Designing a minibinder against a bacterial peptidase A2 domain

The surface this binder covers is built from a strand, two short helical stretches and an adjoining loop, and it mixes greasy side chains with charged ones. It belongs to a bacterial peptidase A2 domain-containing protein. Every structure and binding effect described here comes from computation, not experiment.

The target sequence: MTRLVFSYIEQKHPVFGTVNRPLIKIAFYYERFGKWLSIGKLLVDTGADISVIPLPFGQILITDIELGQPIQLGGVLSSNLMANAFVHRVKARIGDHIFEVPVAVSMSSKIPPIFGRQEALDQFMVSFVHGKELILEI

The starting minibinder, 93 residues long: NDIFKNAEEVEALYDAIMAKHDLSKVDANIVKVAMQTIKGQPFGNLSPNAVRMGEVMKQIVAAETPEERERLLKELRRALMSEYGMYFEGDEQ

Here is the predicted structure of the unmutated complex.
């Protein structure tokens, strides 16, 4: 019975001048301080099997990154192949909805944070509305 | 701006902090990530937060009381988090 609405965020684009992107804020539980640590802009990406955070985020959030499950993140034709990542299960919150989610901590600092499908988007009915809003419904 | 000439200067500053202070694992990791962040940027054109991180690291070497060290480490963490667009809930205004 949860319905979350996120306005897209406008960003500059070399071809279109600006585009609107489905970037959402997600809080992750920072166990060391017992507080919620927000990441302001994660790309909602139905093409991603797993959520991904870049190395500096993981170094702050996760104790002992390399103890996670090793995974090879796939590359696309036009971008760099991800070298290695490590999967950790973390507590996340969107609005008042708290859930455990597998997150791949990339060994790269250059990848954007991504909210993917497994135990993440797959919990919701997801609506992309006119390039203006993202709606997540449970 | 010109706070560091090269990677070796940042590494020496990190080493000096770690030699002077007996930091918790959490605080030691924050100092390490700050060093790595600065090293990943072009010297002479560091971001404002990276400049601030370097300034705070220099002050941590000079810190003489636990209270000042704690304050500076908190400031370092805040600059690092800001560089990456991270914040504790309740701090956003």
């Amino acid at each position: 019975m949860t319905r979350l609405v996120f306005s897209y965020i406008e960003q500059k684009h070399p071809v279109f001048g600006t585009v609107n992107r489905p970037l959402i804020k997600i809080a992750f539980y920072y166990e060391r301080f017992g507080k919620w640590l927000s990441i302001g802009k994660l790309l909602v990406d139905t093409g991603a099997d797993i959520s991904v955070i870049p190395l500096p985020f993981g170094q702050i959030l996760i104790t002992d990154i390399e103890l996670g499950q090793p995974i090879q993140l796939g590359g696309v034709l036009s971008s760099n192949l991800m070298a290695n990542a490590f999967v950790h299960r973390v507590k996340a919150r969107i609005g008042d909805h708290i859930f455990e989610v597998p997150v791949a901590v990339s060994m790269s600092s250059k990848i954007p944070p991504i909210f993917g499908r497994q135990e993440a988007l797959d919990q919701f009915m997801v609506s992309f509305v006119h390039g203006k809003e993202l709606i997540l419904e449970i | 701006n010109d706070i560091f000439k090269n990677a070796e200067e940042v590494e020496a500053l990190y080493d000096a902090i770690m030699a002077k202070h007996d930091l918790s694992k959490v605080d030691a990791n924050i100092v390490k990530v700050a060093m790595q962040t600065i090293k990943g940027q072009p010297f002479g054109n560091l971001s404002p937060n990276a400049v601030r991180m370097g300034e705070v690291m220099k002050q941590i070497v000079a810190a003489e009381t636990p209270e000042e060290r704690e304050r500076l480490l908190k400031e370092l963490r805040r600059a690092l988090m800001s560089e990456y667009g991270m914040y504790f809930e309740g701090d956003e205004q």

At the outset, the binder's helix 2 meets target R32, Q59 and D64, and its helix 4 rests on target F33, L37, P56, F57 and I60. Its C-terminal loop runs alongside the target's strand, making backbone hydrogen bonds with W36 and S38. Each step mutates the current lead, the best design so far, which to begin with is this one.

1. Following L80K, how does the binder compare with the current lead? It is predicted to bind worse. L80, in helix 4, leans on target I60, and with lysine there the complex has no reliable pose. A charge probably sits poorly against that hydrocarbon side chain, so leucine stays.

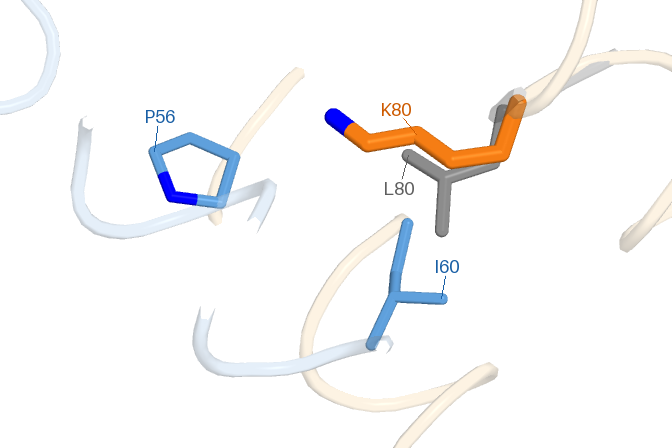
L80K near target P56 and I60, with the variant laid onto the earlier design's pose; in the close-ups, old side chains are gray, new ones orange and target residues blue. The close-ups each come from a single predicted structure, whose polar contacts are dashed; some don't hold up in repeat predictions, and the text doesn't count them.

2. Is R77N/F88K bad news for binding? Yes, predicted binding suffers badly. R77 in helix 4 touches target F33, while F88 in the C-terminal loop spreads over target Y30, F33, K35 and L37. The variant cannot be placed with confidence. Putting lysine on that largely greasy patch looks costly, but the asparagine may share the blame. Neither is kept.

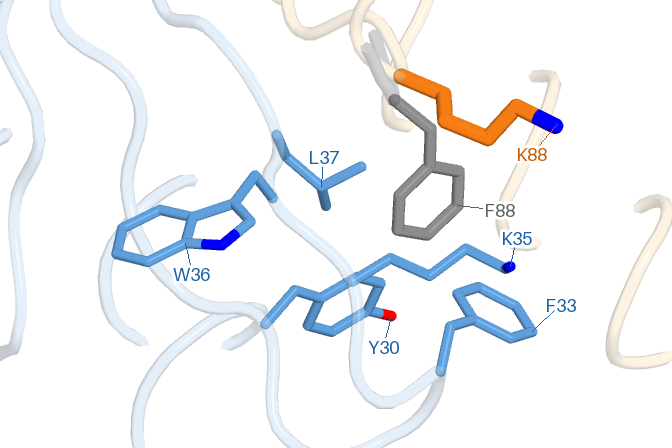
F88K with target Y30, F33, K35, W36 and L37.

3. Should the V26A/F88L variant bind worse than the current lead? No, it is expected to bind far better. A26 in helix 2 touches target R32 as valine did, and the smaller L88 keeps target Y30 and L37 while leaving F33 and K35. Elsewhere, binder D27 gains a salt bridge to target R32, N29 a hydrogen bond to the backbone of target T63, and binder K25 closer packing with target D64. The binder may be settling more snugly, though the credit cannot be divided here. This becomes the current lead.

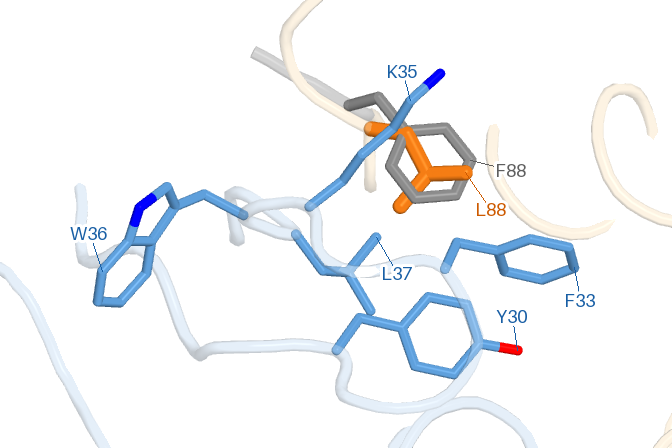
F88L with target Y30, F33, K35, W36 and L37.

4. Could A26V/R77F give the binder a tighter hold? Yes, the predicted hold is tighter. The restored valine still touches target R32. Arginine at 77 rested on target F33 but brought its positive charge near target R32; phenylalanine removes that likely repulsion and reaches target Y30, F33, L37 and I60. Binder E70 now pairs with target R32, and I30 shifts from target I60 to F33. An aromatic ring suits this greasy patch, although valine may contribute too. Both carry forward.

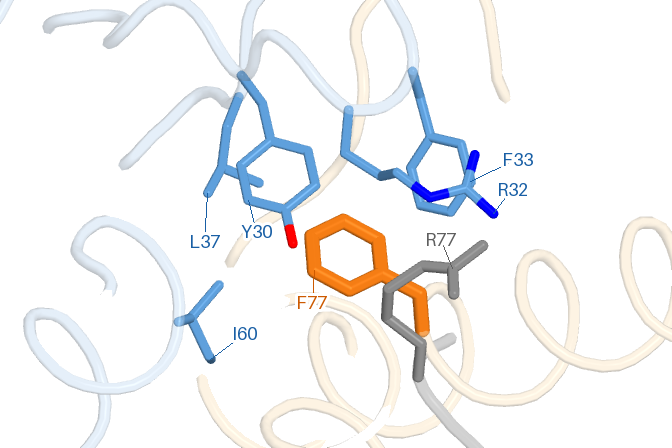
R77F with target Y30, R32, F33, L37 and I60.

5. Where does K74E/L80M leave the binder relative to the current lead? Its computed binding is weaker. Both sites lie in helix 4. E74 rests on target F33 as lysine did, but M80 only grazes target I60, and binder Y87 loses a hydrogen bond to target K25. Branched leucine may fit better than flexible methionine, though the charge reversal could also matter. The pair is dropped.

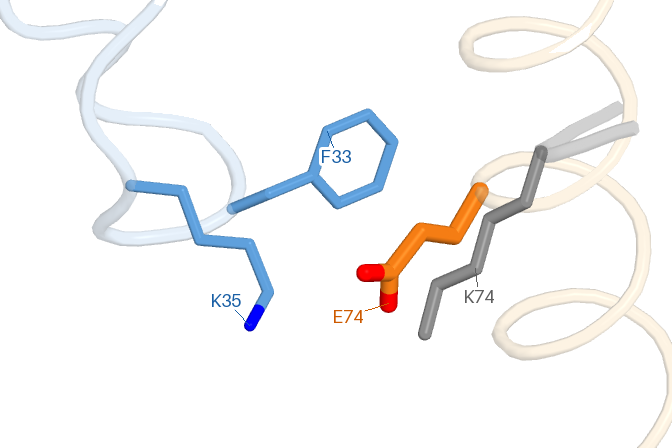
K74E with target F33 and K35.

6. Does V26Y/F77M spell trouble for binding? No, the prediction is neutral. Tyrosine extends from target R32 to Y30 and T63 and hydrogen-bonds to target E31. Methionine keeps target Y30 and F33 but gives up L37 and I60. A gain at one site may offset a loss at the other, or both may be harmless. The current lead stands.

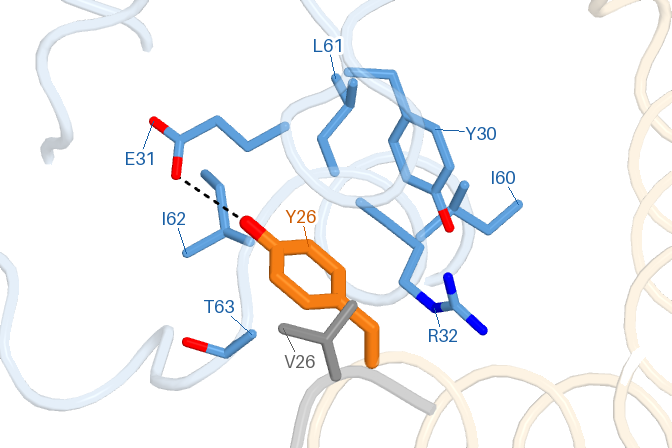
V26Y with target Y30, E31, R32, I60, L61, I62 and T63.

7. Would we expect E89L to bind worse than the current lead? No, about the same. E89, in the C-terminal loop, hydrogen-bonds to target S38 and forms a salt bridge with target R93. Leucine loses both, but packs against target A27 and W36 and keeps the backbone hydrogen bond to W36. Greasy contact can apparently stand in for the polar ones here. With no gain, glutamate stays.

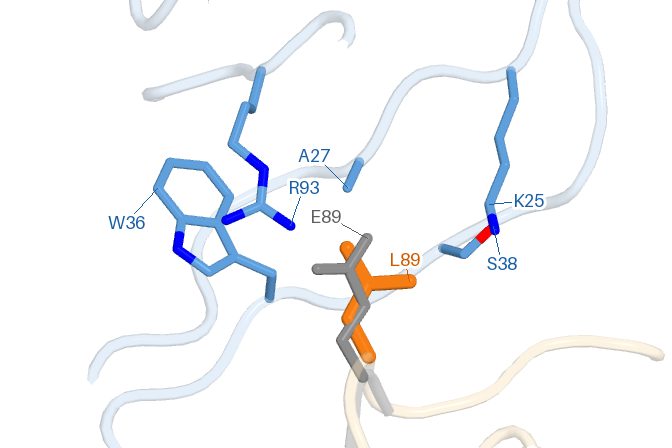
E89L with target K25, A27, W36, S38 and R93.

8. Might E70S/E89D strengthen the grip? No, the modelled grip is far looser. In helix 4, serine reduces E70's salt bridge with target R32 to a hydrogen bond. The shorter D89 keeps target W36 and R93 but no longer reaches S38, and binder M81 slips off target I60. Since position 89 has just tolerated leucine, suspicion falls on losing the charge at 70, without proof. Both are discarded.

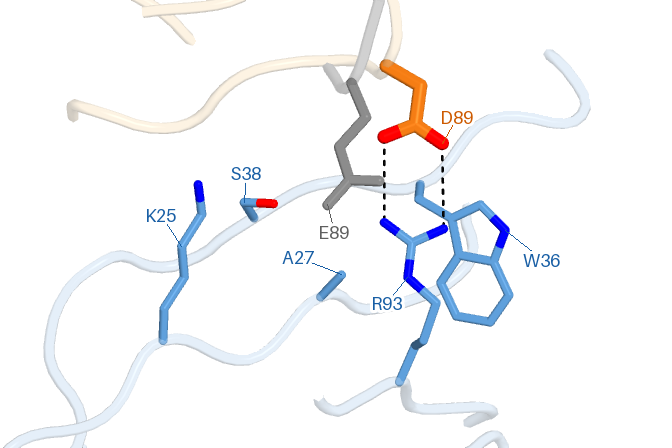
E89D with target K25, A27, W36, S38 and R93.

9. How does D27E/M86L measure up to the current lead? It is predicted to bind much worse, conservative as both mutations look. L86 in the loop touches target L37, I39 and F57, just as methionine does. In helix 2, however, E27 loses aspartate's salt bridge to target R32, and the bridge from binder E70 goes too. One extra methylene may misplace the acid, though an effect of L86 cannot be excluded. Neither carries forward.

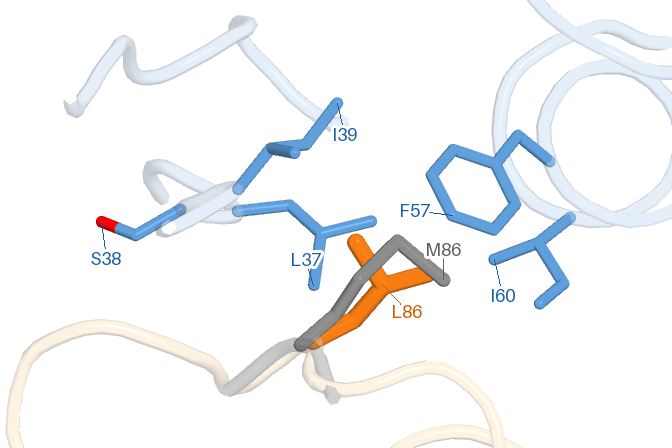
M86L with target L37, S38, I39, F57 and I60.

10. Is K25P/E70A a setback? Yes, a large one in the prediction. Binder K25, in helix 2, lies against target T63 and pairs with D64, while E70 pairs with target R32. Neither replacement holds a steady contact, and proline may also distort the helix. Binder D27 loses target R32 as well, and I30 and K74 come off target F33. The two mutations cannot be separated, and both are dropped.

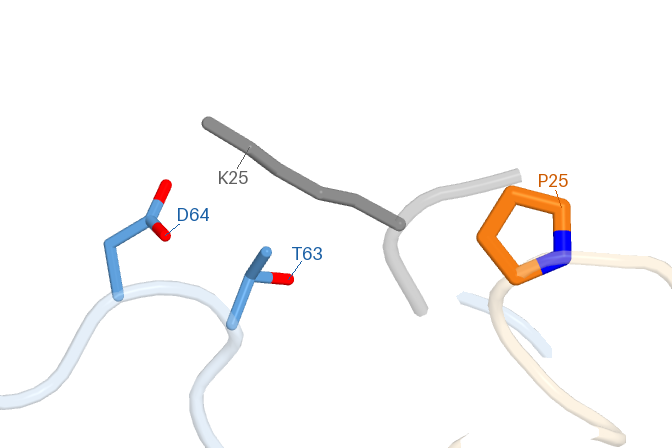
K25P with target T63 and D64.

11. Should M81I bind less well than the current lead? No, it is expected to bind better. From helix 4, isoleucine touches the same target residues as methionine, L37 and I60. The difference appears in its neighbours, as binder Y84 and M86 now also reach target I60. The compact, branched side chain plausibly lets this hydrophobic cluster close more tightly. This variant becomes the current lead.

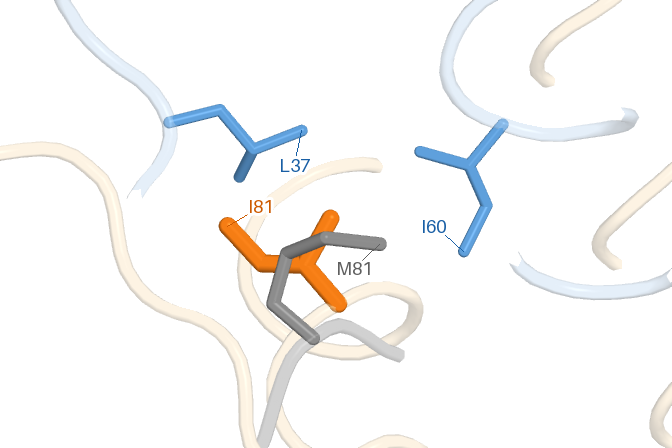
M81I with target L37 and I60.

12. Could F77A/M86D tighten the hold? No, the computed hold is far weaker, and no dependable pose emerges. In the current lead, F77 covers target Y30, F33 and I60, and M86 covers target L37, I39, F57 and I60. Alanine strips away the ring, while aspartate brings a charge to a greasy surface. Either could be enough, and neither is kept.

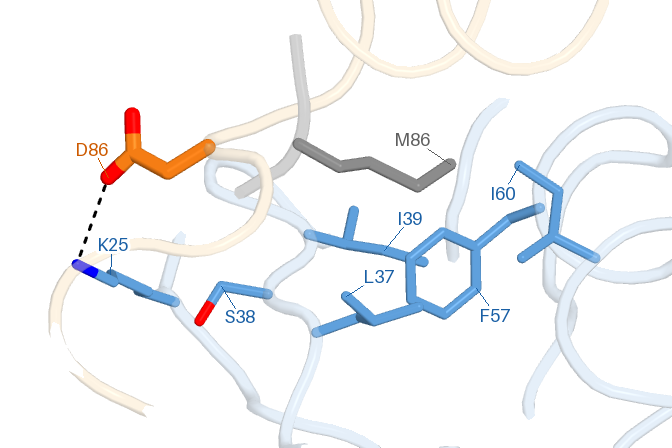
M86D with target K25, L37, S38, I39, F57 and I60.

13. With V26A alone, how does the binder compare? Predicted binding is worse. Alanine still touches target R32, but binder I30 moves from target F33 to I60, and D91 loses a salt bridge to target K35. Valine's extra bulk may help seat helix 2, so it stays. This also hints that F88L drove the gain in step 3, although the surrounding sequence has changed since.

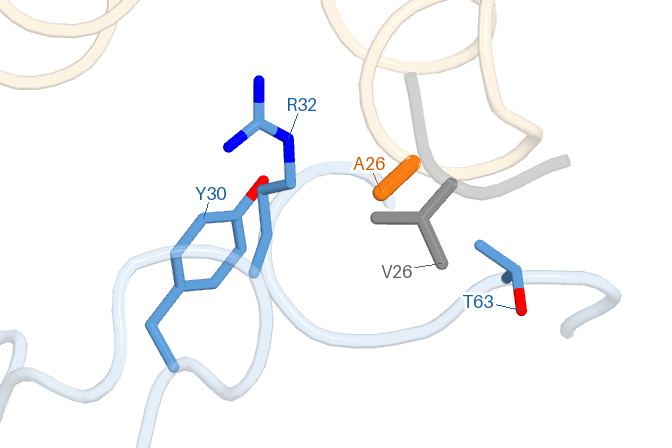
V26A with target Y30, R32 and T63.

14. Does L73F/E92W hurt binding? No, it makes little predicted difference. F73 in helix 4 only skims target R32 and F33, as leucine does. Near the C-terminus, E92 has no lasting partner, whereas tryptophan lies on target F33 and K35; meanwhile binder K25 comes off target T63. Added aromatic surface at the rim brings no net benefit here, and the current lead is unchanged.

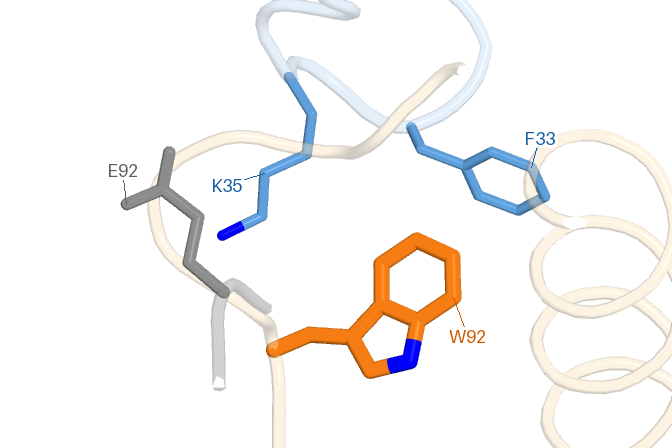
E92W with target F33 and K35, the old binder laid onto the new pose.

15. Should K74R/D91N fall behind the current lead? No, its expected binding is similar. R74 still rests on target F33, with its charge now near target R32 instead of K35. In the loop, N91 gives up aspartate's salt bridge to target K35, which suggests that this pairing is dispensable, at least alongside R74. The variant is not adopted.

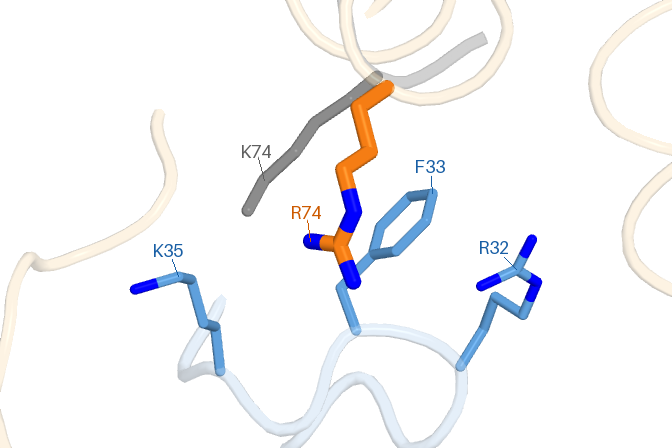
K74R with target R32, F33 and K35.

16. Can F77K secure a firmer grip? No, the predicted grip is far looser, and the binder's placement becomes uncertain. This mutation alone removes the ring from target Y30, F33 and I60 and introduces a positive charge, probably close to target R32. The starting arginine was tolerated, perhaps because its flat end can lie against a ring, but lysine offers no such face. Phenylalanine stays.

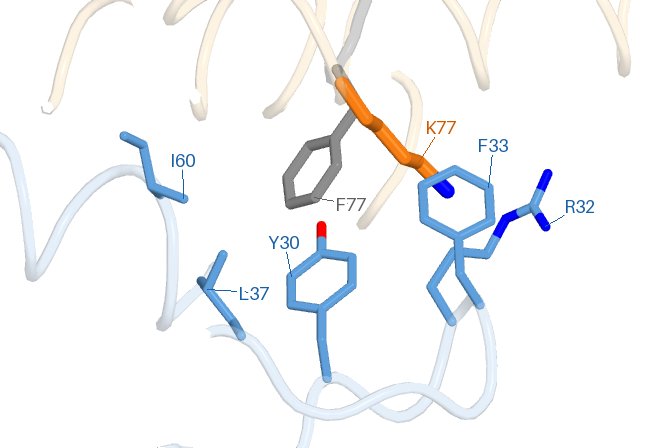
F77K with target Y30, R32, F33, L37 and I60, the variant laid onto the earlier design's pose.

17. Following D27I, how does the binder fare against the current lead? It is computed to bind far worse. Isoleucine cannot replace the salt bridge to target R32 and finds no stable contact of its own. Binder E70 also loses that arginine, and I30 and K74 leave target F33. Together with step 9, this suggests that a short acid at 27 organizes this side of the interface. Aspartate stays.

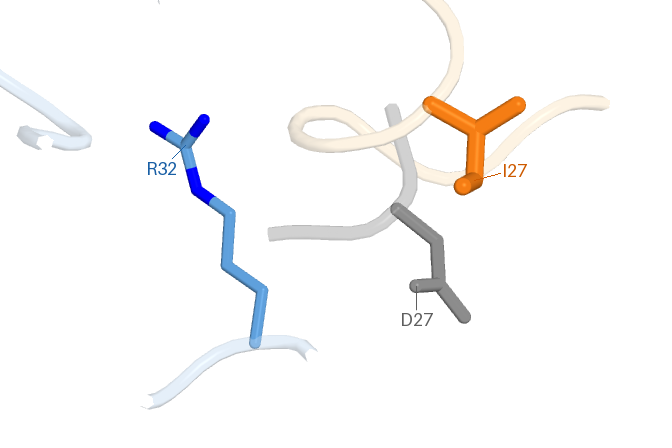
D27I with target R32.

The best design overall comes from step 11. It differs from the start by R77F/M81I/F88L, has a confidently modelled interface and is predicted to bind far better.

Its sequence: NDIFKNAEEVEALYDAIMAKHDLSKVDANIVKVAMQTIKGQPFGNLSPNAVRMGEVMKQIVAAETPEERERLLKELFRALISEYGMYLEGDEQ

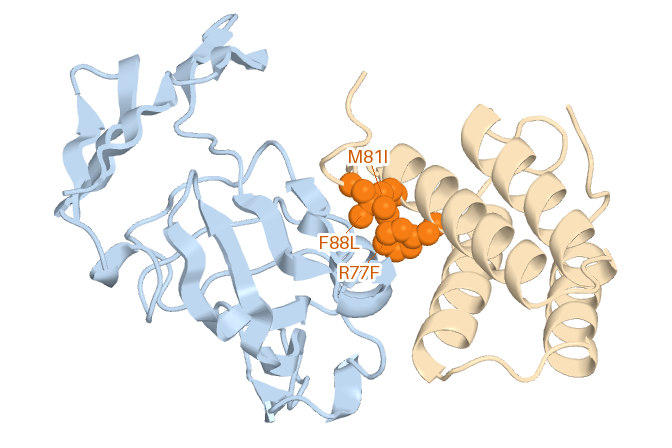
The whole final complex, with the target pale blue, the binder pale orange and the side chains that differ from the start as orange spheres.

So what does this target want from a binder? The predictions favor a well-fitted hydrophobic face over target Y30, F33, L37, I39, F57 and I60. On the binder, that means phenylalanine at 77, leucine at 80, isoleucine at 81 and probably leucine at 88, supported by Y84 and M86. Fit seems to matter more than sheer size. Lysine at 77 or 80 is disfavored, and charges at 86 and 88 are suspect, though tried only in pairs.

Beside that face, the predictions favor holding target R32 with binder D27 and E70, with valine rather than alanine at 26. Every variant that lost the E70 salt bridge has much weaker predicted binding, so avoid lengthening or neutralizing D27, and leave E70 in place. Binder K25, paired with target D64, is also best kept, on less direct evidence.

The favored design also retains the loop's backbone hydrogen bonds, from binder 87 and 89 to target S38 and W36. Side chains at 73, 89, 91 and 92 appear more forgiving, though none of the replacements tried there improves predicted binding.